# Variants of a minibinder against beta-phosphoglucomutase

The target is beta-phosphoglucomutase from Cytophagales.

Target sequence: MKAVIFDMDGVIVDTNPTHHTAWHRYFEQHGKPLTDADFLQHVSGKHNSQIVRHLFADKPLTEAEIQQLGDEKEALFRDLYKSVITPVPGIPAFLKALKEAGIKTAVGTSAPLANLDFVLDELDLRPYFDVLLHERSITHPKPDPEVYQKAMSMLGVSPEESVIFEDSMTGIQAAKASGAYVVGVATTQSPDELRPFVNDVIRDFTEMNLSRLQEGVSVS

Starting binder sequence: MTEIERFDEATDRQARRLKQATEAGNITLEQHLLWLQYMLKHQVMSEAMRQKILDAIEEVKALIAAQ

Structure prediction before any mutation:
Amino acid sequence: MKAVIFDMDGVIVDTNPTHHTAWHRYFEQHGKPLTDADFLQHVSGKHNSQIVRHLFADKPLTEAEIQQLGDEKEALFRDLYKSVITPVPGIPAFLKALKEAGIKTAVGTSAPLANLDFVLDELDLRPYFDVLLHERSITHPKPDPEVYQKAMSMLGVSPEESVIFEDSMTGIQAAKASGAYVVGVATTQSPDELRPFVNDVIRDFTEMNLSRLQEGVSVS
Amino acid sequence: MTEIERFDEATDRQARRLKQATEAGNITLEQHLLWLQYMLKHQVMSEAMRQKILDAIEEVKALIAAQ
């Protein structure tokens, strides 16, 4: 094992509760406060463009306007998250252990660069990563394996030498398709939901160490 | 392109990538089946695309049975 590659959302940071709050606040700012039922029907599990089109359904919007409104919501998300940002438990100690062992590291996120910079700078985690890939770093988003293949290429490692941490079904598909060893992080889905699709499962990084990881990779 | 057509294109691409991953040996036929079933349960798609995914599920089940 020579490299470890991390998704960001749900792996480095648990951002889902703050995105939930950010959407409630964004709708309130536009005079359309959400009930819980409205949230479930129109926001939960939807892409930013779908949510923005719902919020502004009484207006014709260009694709550029939809993007700008989504960027405004992401800026609100970052403002809200700053006061409560915390890493997934155990990840700082695990990153330090990887660095001390000379193991190469990357981030492969679907998030915009502004969110990646925000997370790494607020948590002082930037020095622990050799390669940083984000939504604009690739042409084919997850579940395409491109982001993970590019990370491995830039790190100079093969899939057999690599481990990927992921929390989402779409991200796990990308990671498995790359041929790497995949560890599911059960921050959004249960361990039982993830287990059929991955090589190993943890709830957070207090359950992971180099010995467990190297043993798992050598027997896979 | 309509929103449903965009969802269908993404679904079709994902199904093709599952087939490629199975052929490369990166996932098992059983995992391929579980992924197709997950897609059918959770993704928005047209009725035509839904039938295409159901047909793929039956094809993978037949391959599993032939092992």
């Amino acid at each position: 094992m020579k490299a470890v590659i991390f998704d960001m959302d749900g792996v480095i940071v648990d951002t889902n509760p703050t995105h939930h709050t950010a959407w409630h606040r964004y709708f309130e700012q536009h005079g359309k406060p959400l009930t819980d039922a409205d949230f479930l029907q129109h926001v939960s599990g939807k892409h930013n463009s779908q949510i923005v089109r719902h919020l502004f359904a009484d207006k014709p919007l260009t694709e550029a306007e939809i993007q700008q409104l989504g960027d405004e919501k992401e800026a609100l998300f970052r403002d809200l998250y700053k006061s409560v940002i915390t890493p997934v438990p155990g990840i700082p100690a695990f990153l330090k252990a990887l660095k001390e062992a000379g193991i190469k590291t990357a981030v492969g996120t679907s998030a915009p660069l502004a969110n990646l910079d925000f997370v790494l700078d607020e948590l002082d985690l930037r020095p622990y990563f050799d390669v940083l890939l984000h939504e604009r770093s690739i042409t084919h988003p997850k579940p395409d394996p491109e982001v993970y293949q590019k990370a491995m290429s830039m790190l100079g490692v093969s899939p057999e030498e690599s481990v990927i941490f992921e929390d989402s079904m779409t991200g796990i598909q990308a990671a498995k398709a790359s041929g790497a060893y995949v560890v599911g992080v059960a921050t959004t889905q249960s361990p039982d939901e993830l287990r059929p699709f991955v090589n190993d499962v943890i709830r957070d990084f207090t359950e992971m160490n180099l010995s467990r990881l190297q043993e798992g990779v050598s027997v896979s | 392109m309509t929103e449903i057509e965009r969802f269908d294109e993404a679904t079709d691409r994902q199904a093709r990538r599952l087939k490629q991953a199975t052929e490369a040996g990166n996932i098992t036929l059983e995992q391929h089946l579980l992924w197709l079933q997950y897609m059918l349960k959770h993704q928005v798609m047209s009725e035509a695309m839904r039938q295409k995914i159901l047909d793929a599920i039956e094809e993978v089940k037949a391959l599993i049975a032939a092992q």

All structures and binding effects described here are computed, and none has been measured.

## Threonine in place of Asn26

Is threonine in place of the binder's Asn26 predicted to hurt or help binding?

It hurts badly. In the binder's loop, Asn26 hydrogen-bonds to the backbone of the target's Ala177 and rests against its Gly179. With threonine, no reliable bound arrangement emerges, perhaps because the shorter, branched side chain cannot reach that backbone. The starting design remains the current lead.

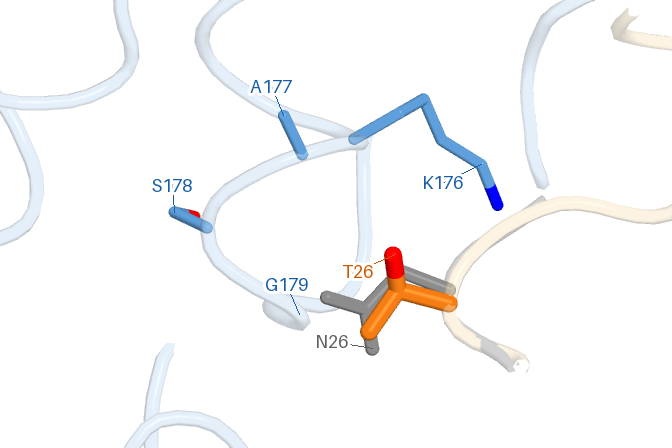
Threonine (orange) in place of Asn26 (gray), with the mutant laid onto the earlier pose beside target residues Lys176 to Gly179 (blue). Dashes in these pictures mark polar contacts in a single prediction; the text counts only contacts that most of the models share.

## Glutamine in place of Arg6

Will the target be bound less tightly with glutamine in place of Arg6?

No, about equally tightly, the prediction says. Arg6, on the binder's first helix, lies near the target's Arg53, another positive charge. Glutamine removes the like-charge pairing but hardly reaches Arg53, suggesting that the repulsion costs little. The edit is not kept.

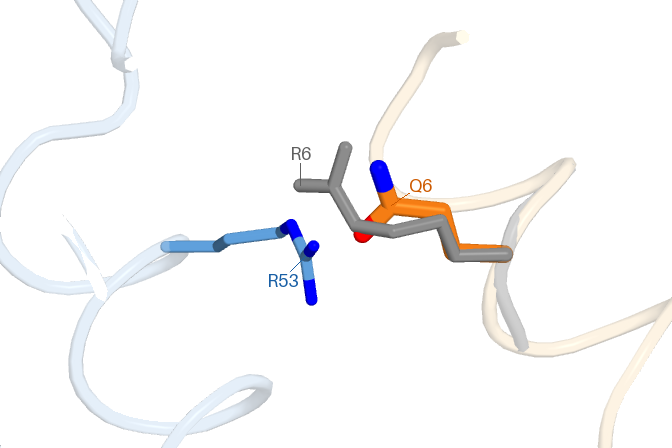
Glutamine in place of Arg6 near the target's Arg53, with the old binder laid onto the new pose.

## Glutamate in place of Phe7

Is predicted binding gained or reduced with glutamate in place of Phe7?

Gained. On the first helix, Phe7 lies against the target's Gln50. Glutamate instead hydrogen-bonds to Gln50 and forms a salt bridge with the target's Lys46, while the binder's Arg6 settles against target Arg53. This polar patch seems to prefer a partner capable of polar bonds. The mutant becomes the current lead.

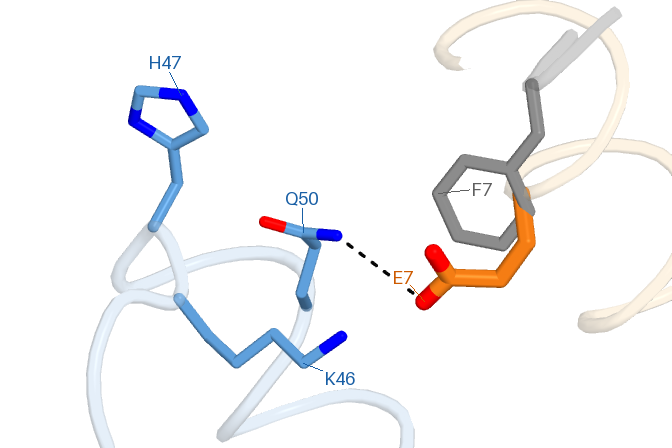
Glutamate in place of Phe7, with the target's Lys46, His47 and Gln50.

## Tryptophan in place of Ile27

Could tryptophan in place of Ile27 cost the binder some of its grip?

Yes, the modelled grip loosens sharply. The binder's Ile27 sits in the loop against the target's Lys176, and the mutant has no dependable placement on the target. The large double ring is probably too bulky for the space that isoleucine fills. Ile27 stays.

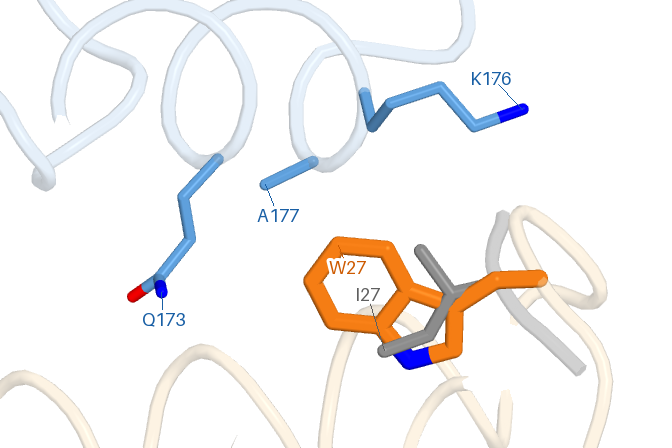
Tryptophan in place of Ile27, with the target's Gln173, Lys176 and Ala177.

## Tyrosine in place of Trp35

Does tyrosine in place of Trp35 hurt or help predicted binding?

It hurts greatly. From the binder's second helix, Trp35 spans the target's Met169, Ile172, Gln173 and Phe197. With tyrosine, the complex can no longer be modelled with confidence. A smaller ring tipped with a hydroxyl likely cannot cover this broad, mostly nonpolar patch. Trp35 is retained.

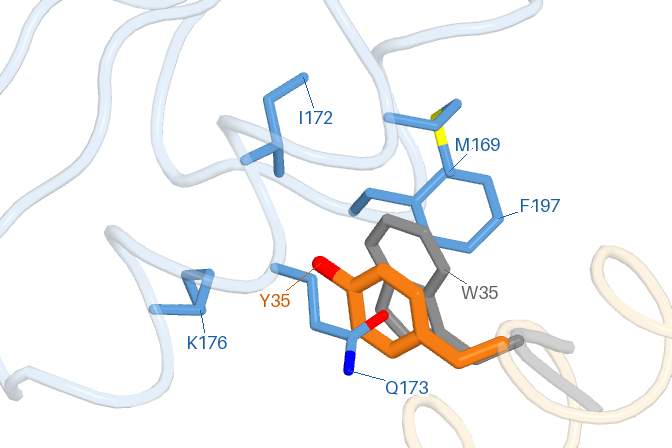
Tyrosine in place of Trp35, with the target's Met169, Ile172, Gln173, Lys176 and Phe197.

## Alanine in place of Leu34

Will the target be held less tightly with alanine in place of Leu34?

Yes, less tightly, by the prediction. Both side chains touch the target's Phe197 from the second helix, but alanine's methyl group presumably buries less of the ring. The binder's Glu3 gains packing and a hydrogen bond with target His54, without making up the loss. The edit is dropped.

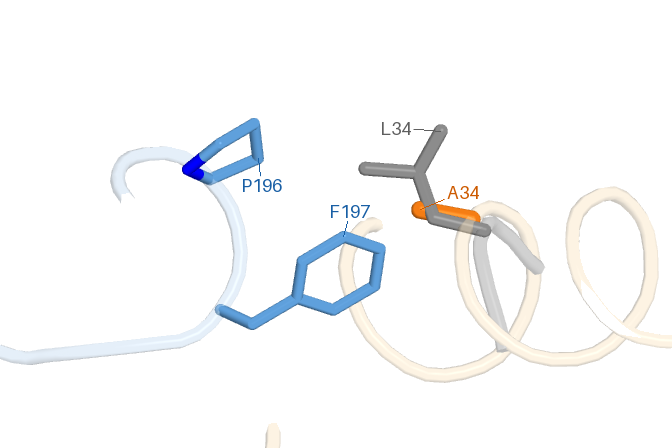
Alanine in place of Leu34, with the target's Pro196 and Phe197.

## Leucine in place of Arg6

Is binding expected to be gained or reduced with leucine in place of Arg6?

Reduced. In the current lead, Arg6 leans on the target's Arg53 despite their like charges. Leucine only grazes it, although the binder's Glu3 gains a hydrogen bond to target His54. Since glutamine is tolerated with similarly little contact, the position may simply prefer a polar side chain. Arg6 stays.

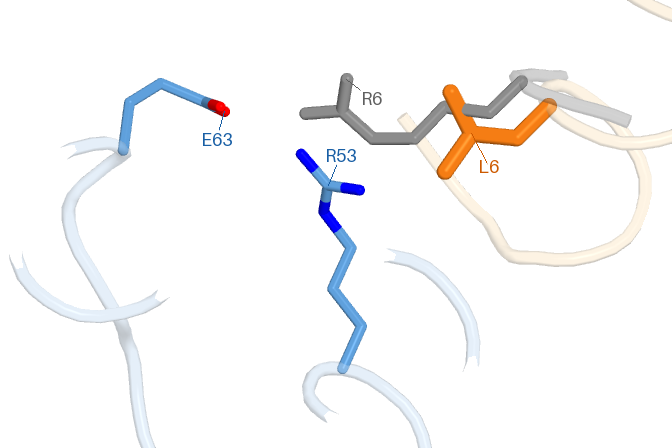
Leucine in place of Arg6, with the target's Arg53 and Glu63.

## Tyrosine in place of Arg13

Could tyrosine in place of Arg13 weaken the binder's grip?

No, the computed grip tightens greatly. Arg13, on the first helix, has no lasting contact with the target. Tyrosine lies against the target's Pro143 and hydrogen-bonds to the backbone of its Pro141. Aromatic rings pair well with proline, so the gain plausibly comes from putting an idle position to work. The binder's Glu3 also gains hydrogen bonds to target His42 and His54. This mutant, which retains Glu7, becomes the current lead.

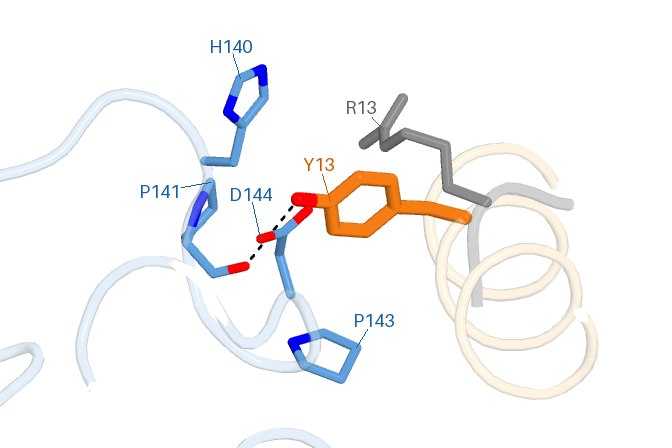
Tyrosine in place of Arg13, with the target's His140, Pro141, Pro143 and Asp144.

## Histidine in place of Leu34

Does histidine in place of Leu34 hurt or help modelled binding?

It hurts severely. Histidine still meets the target's Phe197, as leucine does, so the contacts alone do not explain the drop. Together with the alanine result, it suggests that this spot needs a side chain both sizeable and nonpolar. Leu34 is kept.

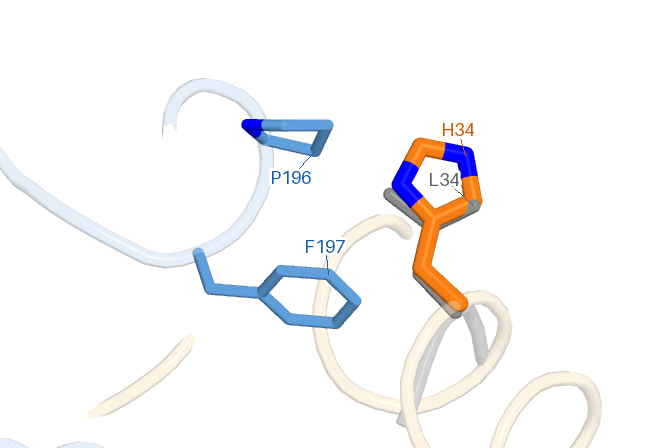
Histidine in place of Leu34, with the target's Pro196 and Phe197.

## Tyrosine in place of Glu7

Will the target be bound less tightly with tyrosine in place of Glu7?

No, predicted binding is about as tight. The salt bridge to the target's Lys46 gives way to packing against its Lys46 and Gln50 and a hydrogen bond to its His42. The binder's Glu3 loses its own bond to His42, and its Tyr13 gains contact with target Pro141. These exchanges appear to balance, with the hydroxyl offering a polar bond that phenylalanine cannot. Glu7 stays.

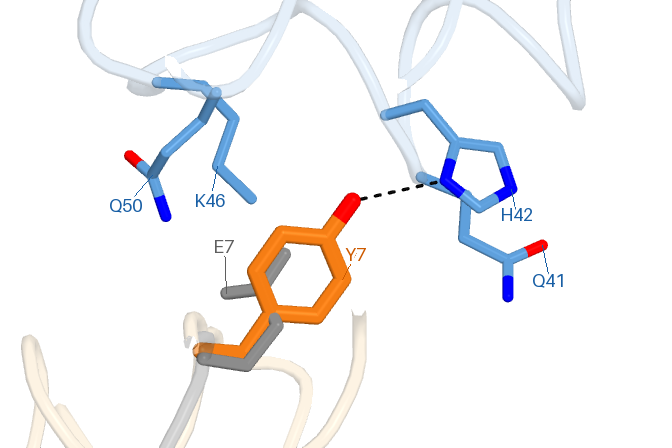
Tyrosine in place of Glu7, with the target's Gln41, His42, Lys46 and Gln50.

## Glycine in place of Gln14

Could glycine in place of Gln14 cost the binder some of its hold?

No, the predicted hold stays much as before. Gln14, on the first helix, touches the target's Pro143 and Gln173 and hydrogen-bonds to Gln173 through both side chain and backbone. Glycine keeps only the backbone bond, while the binder's Tyr13 gains contact with target Pro141. The glutamine side chain apparently adds less than its contacts suggest. The current lead is unchanged.

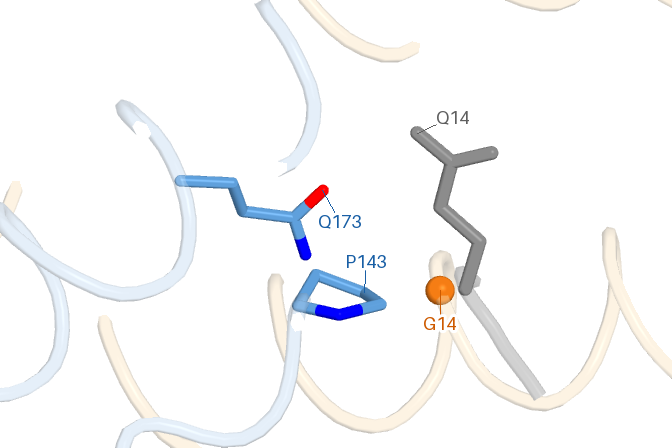
Glycine in place of Gln14, with the target's Pro143 and Gln173.

## Leucine in place of Arg17

Is computed binding gained or reduced with leucine in place of Arg17?

Gained. Arg17, on the first helix, touches the target's Asp144 and forms a salt bridge with it. Leucine gives up the bridge but fits against both Asp144 and the neighbouring Pro143, and the binder's Glu3 loses its hydrogen bond to target His42. Covering the proline may be worth more than a charge pair that competes with water. The mutant becomes the current lead, carrying Glu7, Tyr13 and Leu17.

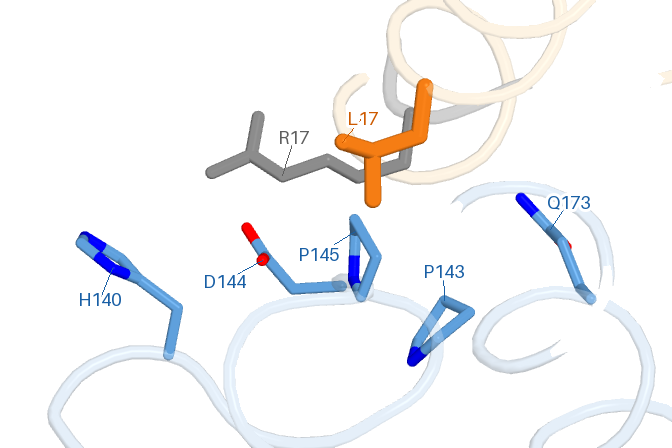
Leucine in place of Arg17, with target residues including Pro143, Asp144 and Pro145.

## Leucine in place of Tyr38

Is leucine in place of Tyr38 expected to hurt or help binding?

Neither. Tyr38, on the second helix, rests on the target's Met169. Leucine keeps that contact and also reaches the target's Phe197, with no clear benefit. An aromatic ring seems unnecessary here, but the edit is not carried forward.

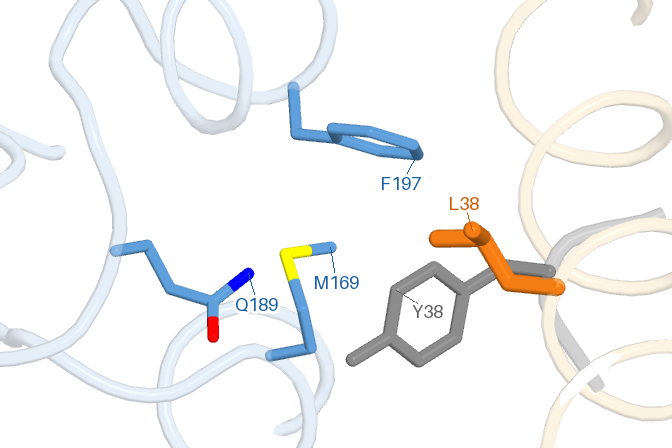
Leucine in place of Tyr38, with the target's Met169, Gln189 and Phe197.

## Phenylalanine in place of Tyr38

Will the target be held less tightly with phenylalanine in place of Tyr38?

No, about equally tightly in the model. The ring meets the target's Met169 with or without its hydroxyl, which fits a position that mainly supplies nonpolar surface. The current lead keeps Tyr38.

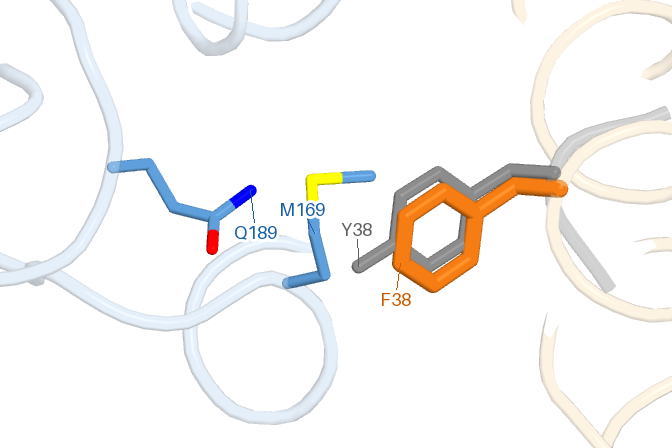
Phenylalanine in place of Tyr38, with the target's Met169 and Gln189.

## Aspartate in place of Glu3

Is predicted binding gained or reduced with aspartate in place of Glu3?

Neither; it is essentially unchanged. Near the start of the first helix, Glu3 only brushes the target's His42 and His54. The shorter aspartate has equally faint contact with the target's Arg53, His54 and Ala57, so neither acid seems to contribute much. Glu3 stays.

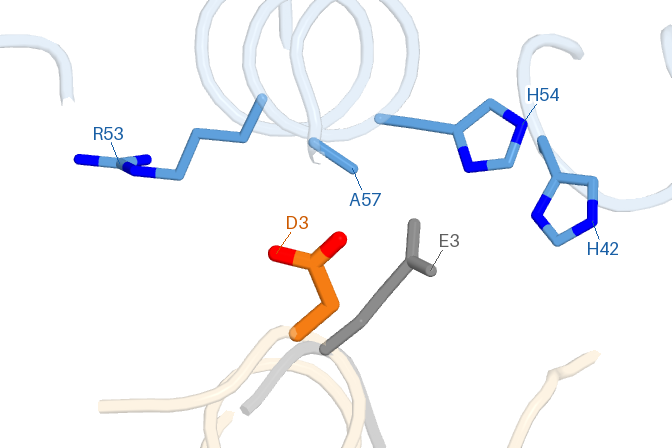
Aspartate in place of Glu3, with the target's His42, Arg53, His54 and Ala57.

## Phenylalanine in place of Leu18

Could phenylalanine in place of Leu18 cost the binder some grip?

Yes, the predicted grip loosens. Either side chain meets the target's Gln173 from the first helix, but the second helix suffers: the binder's Gln31 loses its hydrogen bond to the backbone of target Pro196, and its Trp35 loses contact with target Lys176. The larger ring may nudge that helix out of position. Leu18 is retained.

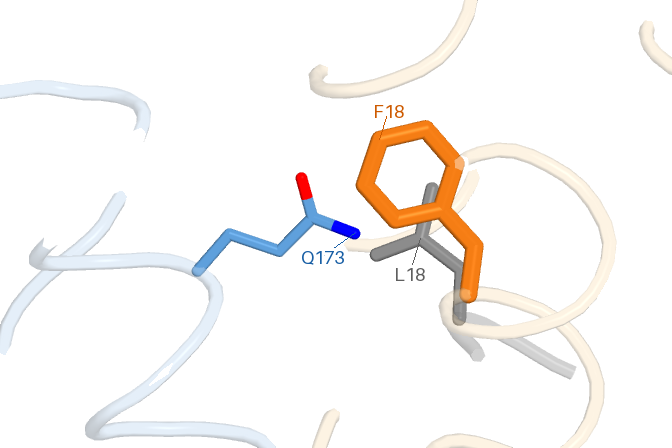
Phenylalanine in place of Leu18, with the target's Gln173.

## Histidine in place of Glu3

Does histidine in place of Glu3 hurt or help computed binding?

Neither. Glutamate's glancing contacts with the target's His42 and His54 disappear, and histidine forms no lasting ones of its own. This supports the view that binder position 3 is peripheral. The edit is set aside.

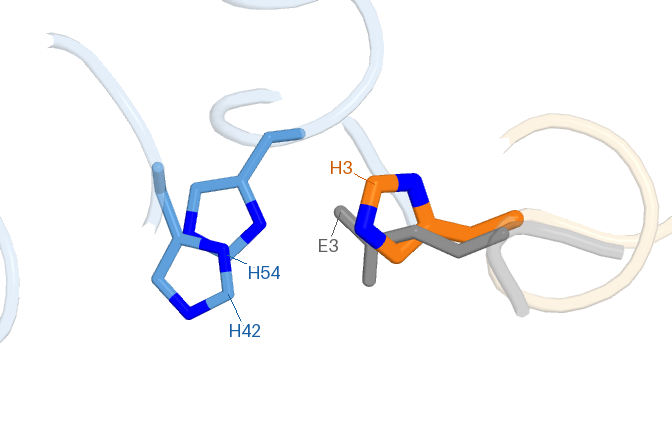
Histidine in place of Glu3, with the target's His42 and His54.

## Tyrosine in place of Glu7, alongside Leu17

Will the target be bound less tightly with tyrosine in place of Glu7, now that the binder carries Leu17?

No, the prediction is again about level. Tyrosine trades the salt bridge with the target's Lys46 for packing against its His42 and Lys46 and a hydrogen bond to His42. The binder's Glu3 and Val44 also come to touch the target's His54 and Gln41, respectively. The two ways of engaging this patch seem comparable, and Glu7 stays.

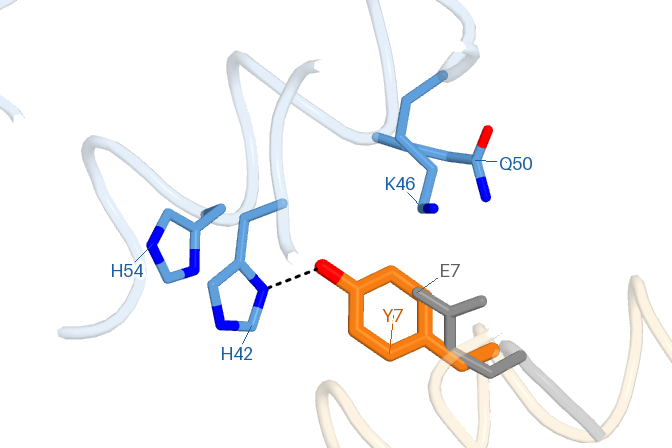
Tyrosine in place of Glu7, with the target's His42, Lys46, Gln50 and His54.

## What this target wants from a binder

The best design overall has glutamate in place of Phe7, tyrosine in place of Arg13 and leucine in place of Arg17. It is predicted to bind far better than the start, with a confidently modelled interface.

Final sequence: MTEIEREDEATDYQARLLKQATEAGNITLEQHLLWLQYMLKHQVMSEAMRQKILDAIEEVKALIAAQ

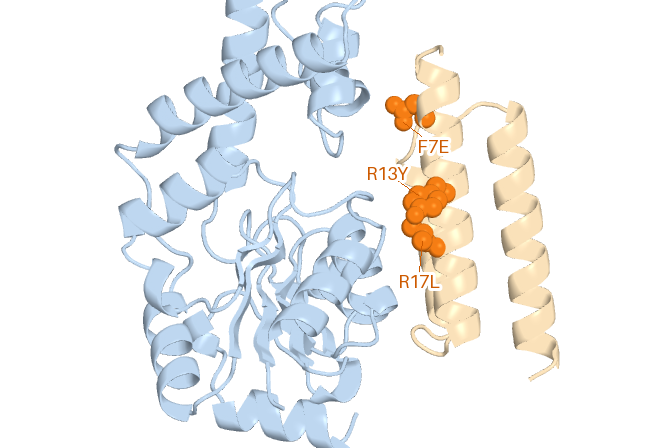
The whole final complex, with the target pale blue, the binder pale orange and the side chains that differ from the start as orange spheres.

On the binder's first helix, the predictions favor tyrosine at 13 and leucine at 17, around the target's Pro143 and Asp144. In the final complex Tyr13 touches and hydrogen-bonds to Asp144, so its exact partner can shift. Position 7 does best with a side chain that makes polar bonds near the target's Lys46, either glutamate or tyrosine.

In the binder's loop and second helix, they favor keeping Asn26 at the backbone of target Ala177, Ile27 against target Lys176, Leu34 against target Phe197, and Trp35 across the target's patch of Met169, Ile172 and Phe197. There is more freedom at binder positions 3 and 14, and at 38, where tyrosine, phenylalanine and leucine serve about equally.

The edits to avoid, on these predictions, are threonine at binder position 26, bulky rings at 18 or 27, a small or polar residue at 34, a smaller ring at 35, and leucine at 6, where a polar side chain fares better.